A nanobody against a YkgJ family cysteine cluster protein

The target, a YkgJ family cysteine cluster protein from Geobacteraceae: MNDQNVWHAAVAAITGQYHRLPQPVRAMLREKGGAICSAKEELHRLAHEMGSSVICASCGGECCLRGKYHFTVADLLIYRSTNAELFEPRFGRDFCPYLGDAGCLMQPSLRPFNCITFNCERVEGLWEPERIEEFYRRERELRRLYNELEVALGSQVRQGLLMGQSD

The starting nanobody, numbered sequentially like the target: QVQLVESGGGLVQAGGSLRLSCVVSGSTSGNYLMGWYRQAPGKQRELVAAITSRGSTSYVDSVKGRFTISKDNAKKTVYLQMNSLKPEDTADYFCNLWALFTLNGEVWGQGTQVTVSS

Predicted starting complex, target first:
Amino acid sequence: MNDQNVWHAAVAAITGQYHRLPQPVRAMLREKGGAICSAKEELHRLAHEMGSSVICASCGGECCLRGKYHFTVADLLIYRSTNAELFEPRFGRDFCPYLGDAGCLMQPSLRPFNCITFNCERVEGLWEPERIEEFYRRERELRRLYNELEVALGSQVRQGLLMGQSD
Amino acid sequence: QVQLVESGGGLVQAGGSLRLSCVVSGSTSGNYLMGWYRQAPGKQRELVAAITSRGSTSYVDSVKGRFTISKDNAKKTVYLQMNSLKPEDTADYFCNLWALFTLNGEVWGQGTQVTVSS
Repeated sequence: MNDQNVWHAAVAAITGQYHRLPQPVRAMLREKGGAICSAKEELHRLAHEMGSSVICASCGGECCLRGKYHFTVADLLIYRSTNAELFEPRFGRDFCPYLGDAGCLMQPSLRPFNCITFNCERVEGLWEPERIEEFYRRERELRRLYNELEVALGSQVRQGLLMGQSD
Repeated sequence: QVQLVESGGGLVQAGGSLRLSCVVSGSTSGNYLMGWYRQAPGKQRELVAAITSRGSTSYVDSVKGRFTISKDNAKKTVYLQMNSLKPEDTADYFCNLWALFTLNGEVWGQGTQVTVSS
């Protein structure tokens, strides 16, 4: 089964399960999803202020080659709980399927944990130590928020959408 | 293989009470959603009450305050306590288990009949 078919099947299944969740669970997802989106926006703002987008543009996004496994069940649930429009991946290339012509198809606040928290040596090596410390303090807060989702919904929400559906 | 066996249905007068039981056999792991659904003749099956593996509950409006879903993990059993029963509660009641966030984790019981006479 190709990646596009696996993606559509997984999205349909998880979306169906989301709509059958009890209202208190959906309300919790909206609250925690919002907090997660805000924390991601802060991480993005900090990295952007330190020049990450300029460096990444010059290297062509080499770290994105393994991105297809980074989009998790939790990420889809956040899209559904915040009513964000879900993108259509571009499978069949040697690059991340979430990479469009103008960059990542995902808004920074909706990017997977591994995508928004990763800084390669080219990027991080140019940061002042105080800014590195601030970034990873915020990363630990985002990690804590994701752990709260795992406690509430189970560890399978951290599985990649394309990997967890191949069981 | 997970199997669900319902019991506790029967005939009861309006205003009376019944407790339905759903015994889960086989292995369950991870998080799941269990629920009671009902289907009256000629109608679509509808959710009545749901409970997650962590104990969060939900009810359809028509049963709030009258029905209570609960679970006993040691006995691997989910209950539906039905109080102040009305003739419109008459239906086949089905237990359902859905292993959360998996593609093929849904299981249904065979159902138990509840008849509420006026």

None of these binders was made or assayed, and all structures and effects on binding are computed predictions.

The first mutant was T52G+E106S. In the binder, Thr52 of CDR2 had rested on target Pro22, and Glu106 of CDR3 had formed a salt bridge with target Arg20. Predicted affinity decreased, and the starting design was kept. No reliable binding pose emerged. Removing the packing side chain, the charge partner or both may have been responsible.

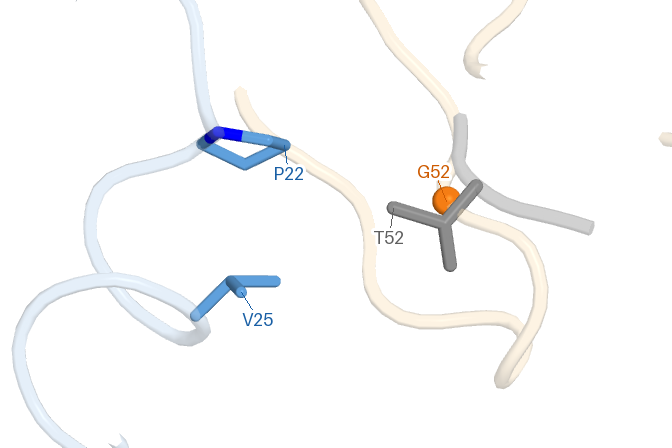
T52G overlaid on the earlier design's pose near target Pro22 and Val25, with the old side chain gray, the new one orange and target residues blue. These views use one predicted model apiece and draw its polar contacts as dashes; the discussion ignores those that don't recur across predictions.

S58Y+F101A changed binder Ser58, also against target Pro22, and Phe101, whose ring lay among target Ile14, Gln17, Leu21, Val73, Leu77, Leu153 and Val157. The pair lowered predicted affinity and was dropped. The model could not place the binder with confidence. Alanine would leave this largely hydrophobic pocket mostly empty, although the bulk of Tyr58 might also have interfered.

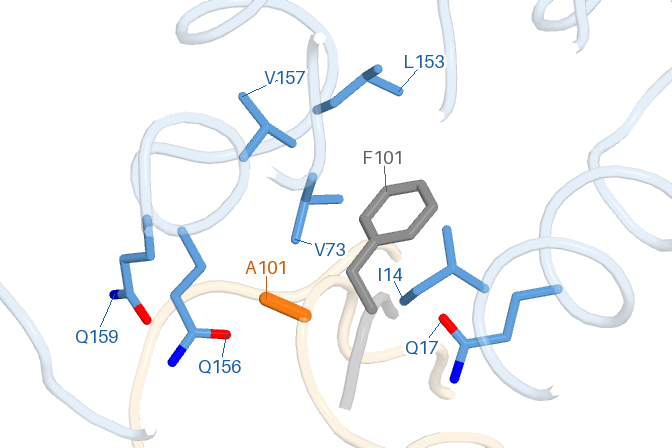
F101A with target Ile14, Gln17, Val73, Leu153 and Val157.

W98L+L103F altered CDR3, where Trp98 had lain against target Gln17 and Arg20, and Leu103 against target Ala10 and Gln165. Predicted affinity increased greatly, making this the best design so far. Leu98 kept the Gln17 contact, while Phe103 extended its reach to target Ala13, Ile14 and Gly164. Binder Leu100 lost a backbone hydrogen bond to target Gln156 but gained packing on Leu21. Fuller coverage of the nonpolar helix face, less crowding at position 98, or both could explain the gain.

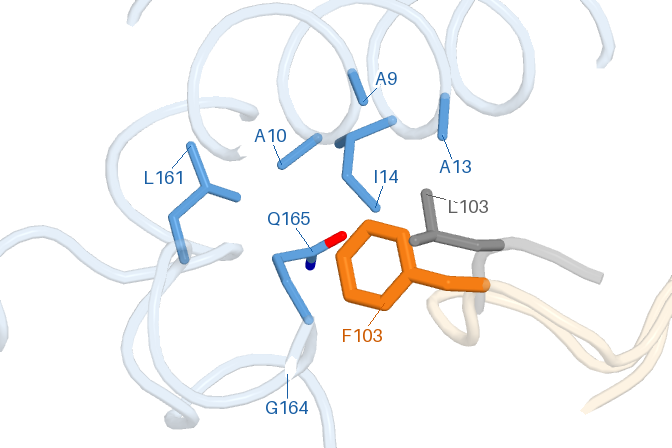
L103F with target Ala10, Ala13, Ile14, Gly164 and Gln165.

N96H+F103G replaced that ring along with binder Asn96, a hydrogen-bonding partner of target Arg20. A large decrease in predicted affinity followed, and neither substitution was kept. The pose was uncertain. Glycine has no side chain to cover the helix, and histidine may have fitted poorly beside the arginine.

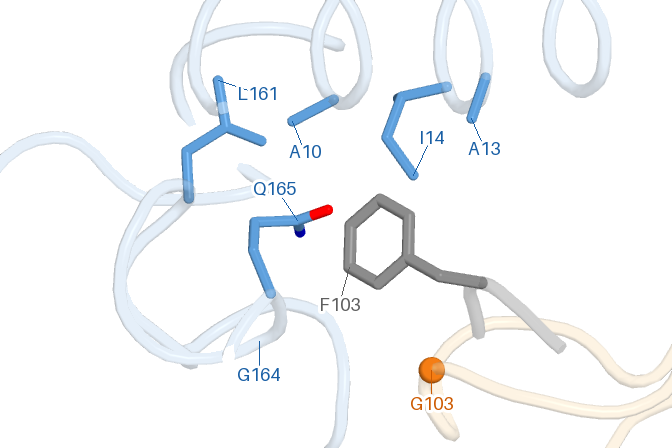
F103G overlaid on the earlier design's pose near target Ala10, Ala13 and Ile14.

L98D+F103L put an acid where binder Leu98 had touched target Gln17, and returned the helix-covering Phe103 to leucine. Predicted affinity decreased sharply, so the mutant was set aside. Asp98 hydrogen-bonded to target Gln17 and formed a salt bridge with Arg20, but binder Asn96 and Glu106 lost their bonds to that arginine. Leu103 packed only on target Ala10. The new acid appeared to displace existing partners of Arg20, a reminder that a new salt bridge need not be a net gain.

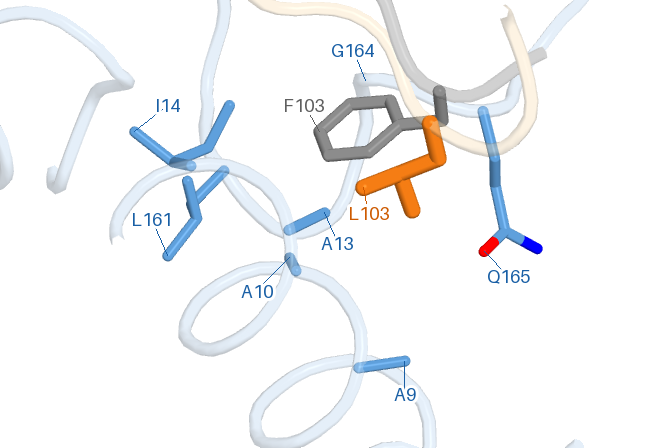
F103L with target Ala10, Ala13, Ile14 and Gln165.

T52L+N96D+L100I+F103G changed binder residues that had contacted target Pro22, Arg20, Leu21 and the helix around Ala13, respectively. This combination was discarded after a large decrease in predicted affinity. It gave no dependable pose, so the cause could not be located, though it again paired the loss of Asn96 with glycine at 103.

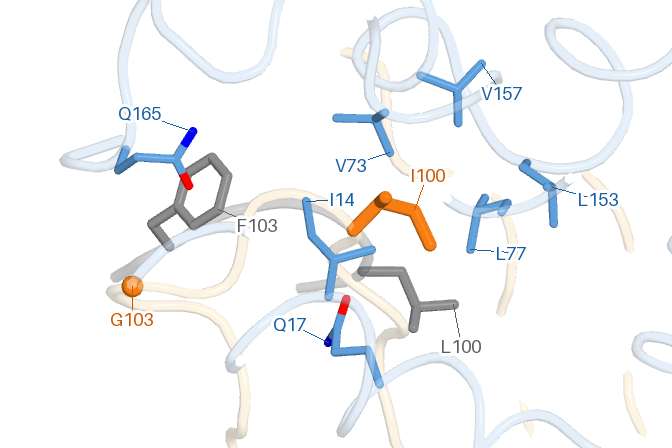
F103G and L100I with target Ile14, Gln17, Val73, Leu153 and Gln165.

N31G+F103S involved Asn31 in CDR1, which had packed on target Leu153 and hydrogen-bonded to its backbone, and Phe103 on the target helix. Predicted affinity decreased, and the best design so far was unchanged. Gly31 only grazed the target, and Ser103 made no lasting contact. Both side chains were probably too small to fill the space left behind.

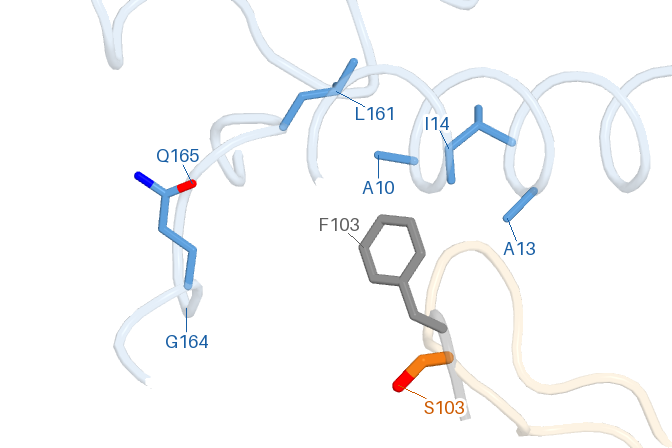
F103S with target Ala10, Ala13, Ile14 and Gln165.

In S58D+A99I, the binder residues replaced were Ser58, against target Pro22, and Ala99, which had only brushed target Gln17. Predicted affinity increased, and both substitutions were carried forward. Asp58 stayed against Pro22 and added a hydrogen bond to the backbone of target Gln23, while Ile99 remained peripheral. The new bond was the most visible explanation, but an effect of Ile99 on loop shape could not be excluded.

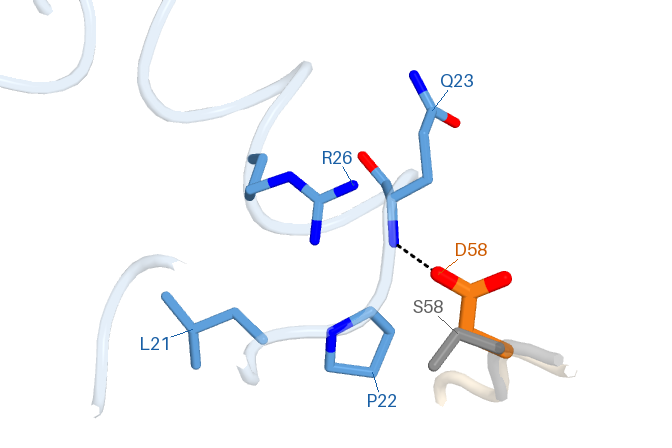
S58D with target Leu21, Pro22, Gln23 and Arg26.

D58E+T102I+N104Y+E106W lengthened that aspartate and changed CDR3. There, the Thr102 backbone had bonded to target Gln17, Asn104 had made no stable contact, and Glu106 had paired with target Arg20. The result was a steep decrease in predicted affinity, and the mutant was rejected. No pose could be trusted. Losing the salt bridge and adding bulky rings were both plausible causes.

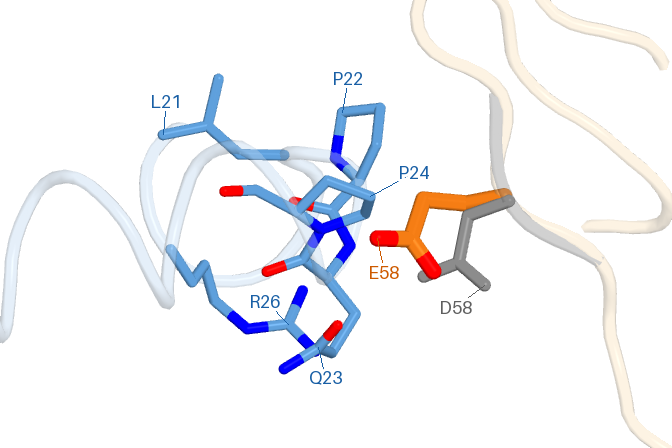
D58E overlaid on the earlier design's pose near target Pro22, Gln23 and Arg26.

L33I+D58Q changed Leu33 of CDR1, which had packed on target Arg20 and Pro22, and Asp58, beside target Pro22 and Gln23. Predicted affinity decreased greatly, and neither was retained. Gln58 preserved the aspartate's contacts, whereas Ile33 shifted to target Leu21. This suggested that branching close to the backbone spoiled the fit at 33, although the lost charge at 58 might have contributed.

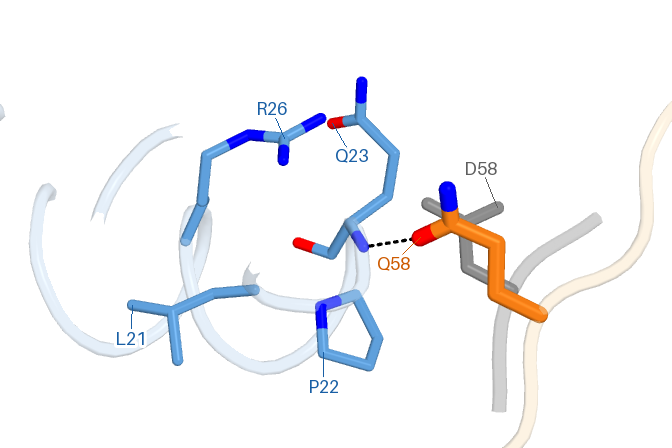
D58Q with target Leu21, Pro22, Gln23 and Arg26.

R54Q+S56R+T57S+D58P rewrote much of CDR2. Binder Arg54 had lightly touched target Val151 and Ala152, while Ser56, Thr57 and Asp58 had lain along the target's Pro22 region, Thr57 only loosely. With a large decrease in predicted affinity, this mutant too was dropped. Its placement was unresolved. Proline could have distorted the binder's backbone, besides removing the side chain that bonded to target Gln23.

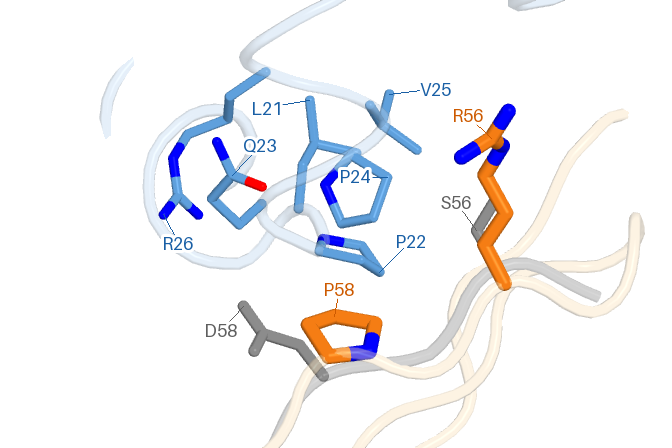
D58P and S56R overlaid on the earlier design's pose near target Pro22, Gln23 and Val25.

T57D+F103T replaced binder Thr57, at the fringe of target Pro22 and Pro24, and Phe103, on target Ala10, Ala13, Ile14 and Gln165. Predicted affinity was essentially unchanged, and the best design so far stood. Asp57 remained marginal, Thr103 packed only on target Ala13, and binder Arg54 gained a hydrogen bond to the backbone of target Ala152. An aromatic ring at 103 was apparently dispensable in this setting.

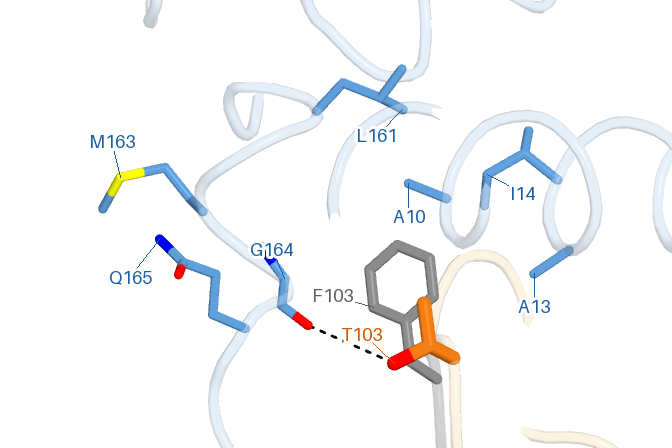
F103T with target Ala10, Ala13, Ile14 and Gln165.

N31Y+D58M exchanged the binder side chains that had hydrogen-bonded to the target backbone at Leu153 and Gln23. It made little difference to predicted affinity and was not adopted. Both bonds disappeared, but Tyr31 still packed on Leu153 and Met58 on target Pro22. The larger side chains may have made up in packing what they lost in hydrogen bonding.

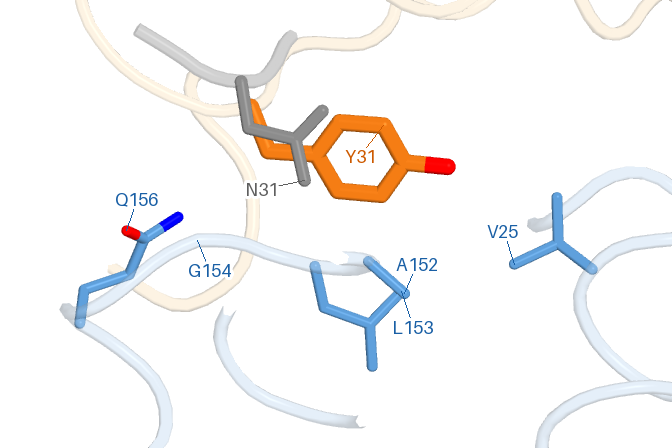
N31Y with target Ala152, Leu153, Gly154 and Gln156.

N31H+L98K changed binder Asn31, at target Leu153, and Leu98, at target Gln17. Predicted affinity decreased markedly, and the pair was abandoned. There was no convincing pose to inspect, but lysine would bring a positive charge near target Arg20, making repulsion a reasonable suspicion.

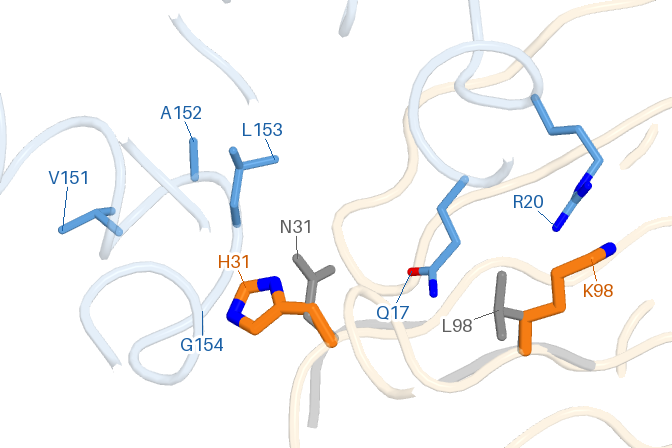
N31H and L98K with target Gln17, Arg20 and Leu153.

N31T+T52L+S56Y+F103I touched all the CDRs. Binder Asn31 had bonded to target Leu153, Thr52 and Ser56 had packed on target Pro22, and Phe103 had covered the helix around target Ala13. An increase in predicted affinity made this the best design so far. Thr31 preserved the backbone hydrogen bond and packing, Tyr56 spanned target Pro22 and Val25, and Ile103 settled on target Ala9 and Ala10. Leu52 made only glancing contacts. Aromatic rings pack well against proline, so Tyr56 was a plausible contributor, though no substitution was tried alone.

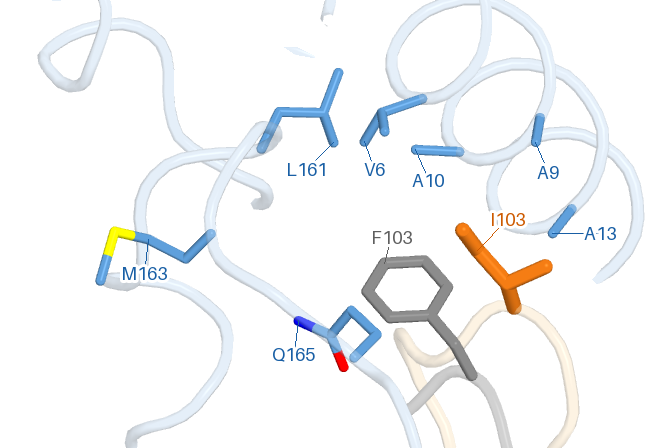
F103I with target Val6, Ala9, Ala10 and Ala13.

D58V+F101L replaced binder Asp58, at target Pro22 and Gln23, and Phe101, now enclosed by target Val73, Leu77, Leu153, Gln156 and Val157. The pair caused a large decrease in predicted affinity and was not kept. The binder's position became uncertain. Valine could not make the aspartate's hydrogen bond, and leucine probably filled the pocket less well than a flat ring.

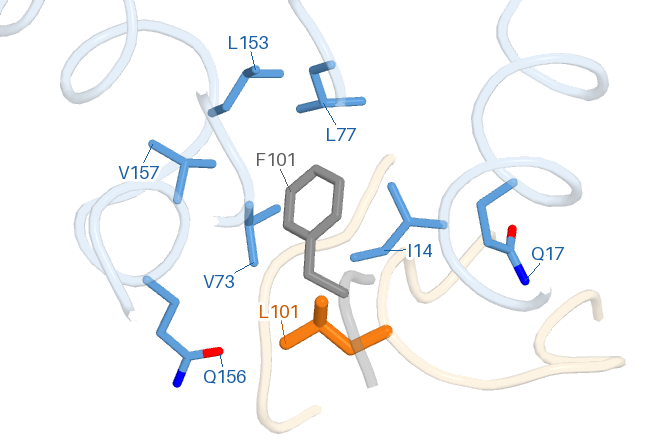
F101L with target Val73, Leu77, Leu153, Gln156 and Val157.

R54F+I103R changed binder Arg54, which by now packed on target Leu153 and hydrogen-bonded to the Val151 backbone, and Ile103, on target Ala9 and Ala10. Predicted affinity decreased, leaving the best design so far in place. Phe54 lost the bond and scarcely reached the target. Arg103 still lay along the alanines and extended to target Ala13, but its charge was probably ill suited to that nonpolar surface.

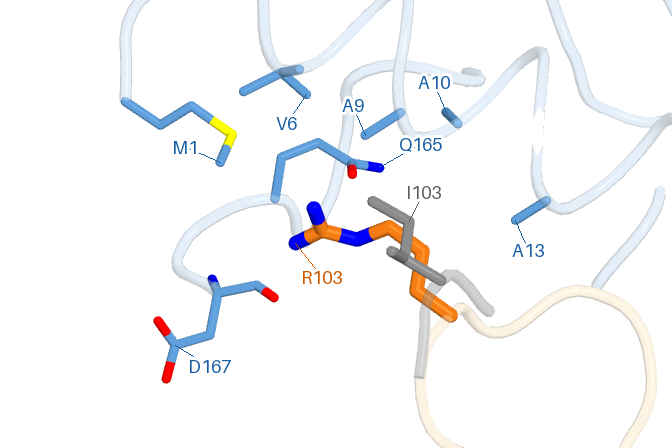
I103R with target Ala9, Ala10, Ala13 and Gln165.

N96E+F101V altered binder Asn96, bonded to target Arg20, and Phe101 in the pocket. Predicted affinity decreased greatly, and the mutant was discarded. Glu96 formed a salt bridge with Arg20, and Val101 kept the backbone bond to target Gln17 and added one to Gln165. However, Val101 no longer reached target Leu77, Leu153 or Val157, and binder Arg54 lost its contacts. The new polar interactions apparently could not offset an underfilled pocket.

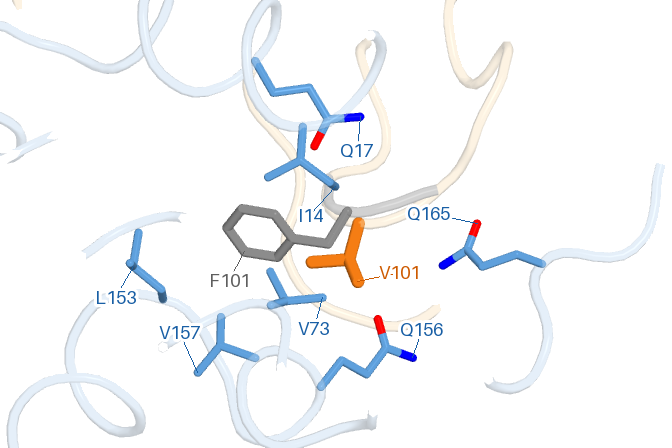
F101V with target Gln17, Val73, Leu153, Gln156 and Val157.

The best design overall carried N31T+T52L+S56Y+S58D+W98L+A99I+L103I relative to the start, with a confidently modelled interface and a large increase in predicted affinity.

Its sequence: QVQLVESGGGLVQAGGSLRLSCVVSGSTSGTYLMGWYRQAPGKQRELVAAILSRGYTDYVDSVKGRFTISKDNAKKTVYLQMNSLKPEDTADYFCNLLILFTINGEVWGQGTQVTVSS

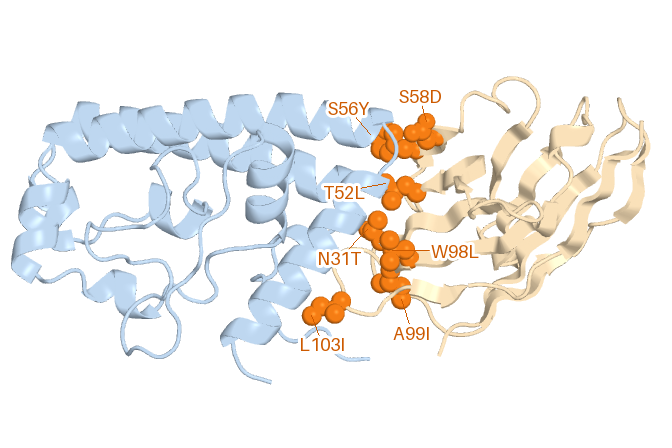
The final complex, with the target pale blue, the binder pale orange and side chains that differ from the start as orange spheres.

The predictions favor a binder with phenylalanine at 101, filling the target pocket around Val73, Leu77, Leu153 and Val157, and with the backbone of residues 101 and 102 bonded to target Gln17. They favor meeting target Arg20 with binder Tyr37, Asn96 and Glu106, with Leu33 packed alongside and leucines at 98 and 100 against target Gln17. Position 103 suited isoleucine or phenylalanine on the target's alanine-rich helix, and tolerated threonine.

Around this core, the favored design had Tyr56 and Asp58 against target Pro22, and Thr31 and Arg54 bonded to the target backbone at Leu153 and Val151. Positions 31 and 58 also accepted tyrosine and methionine, respectively, when changed together. The predictions disfavored mutants with a smaller residue at 101, a charge at 98, isoleucine at 33, glycine, serine or arginine at 103, or replacement of Arg54, Asn96 or Glu106. Because every substitution came with at least one other, these preferences remain inferences from combinations.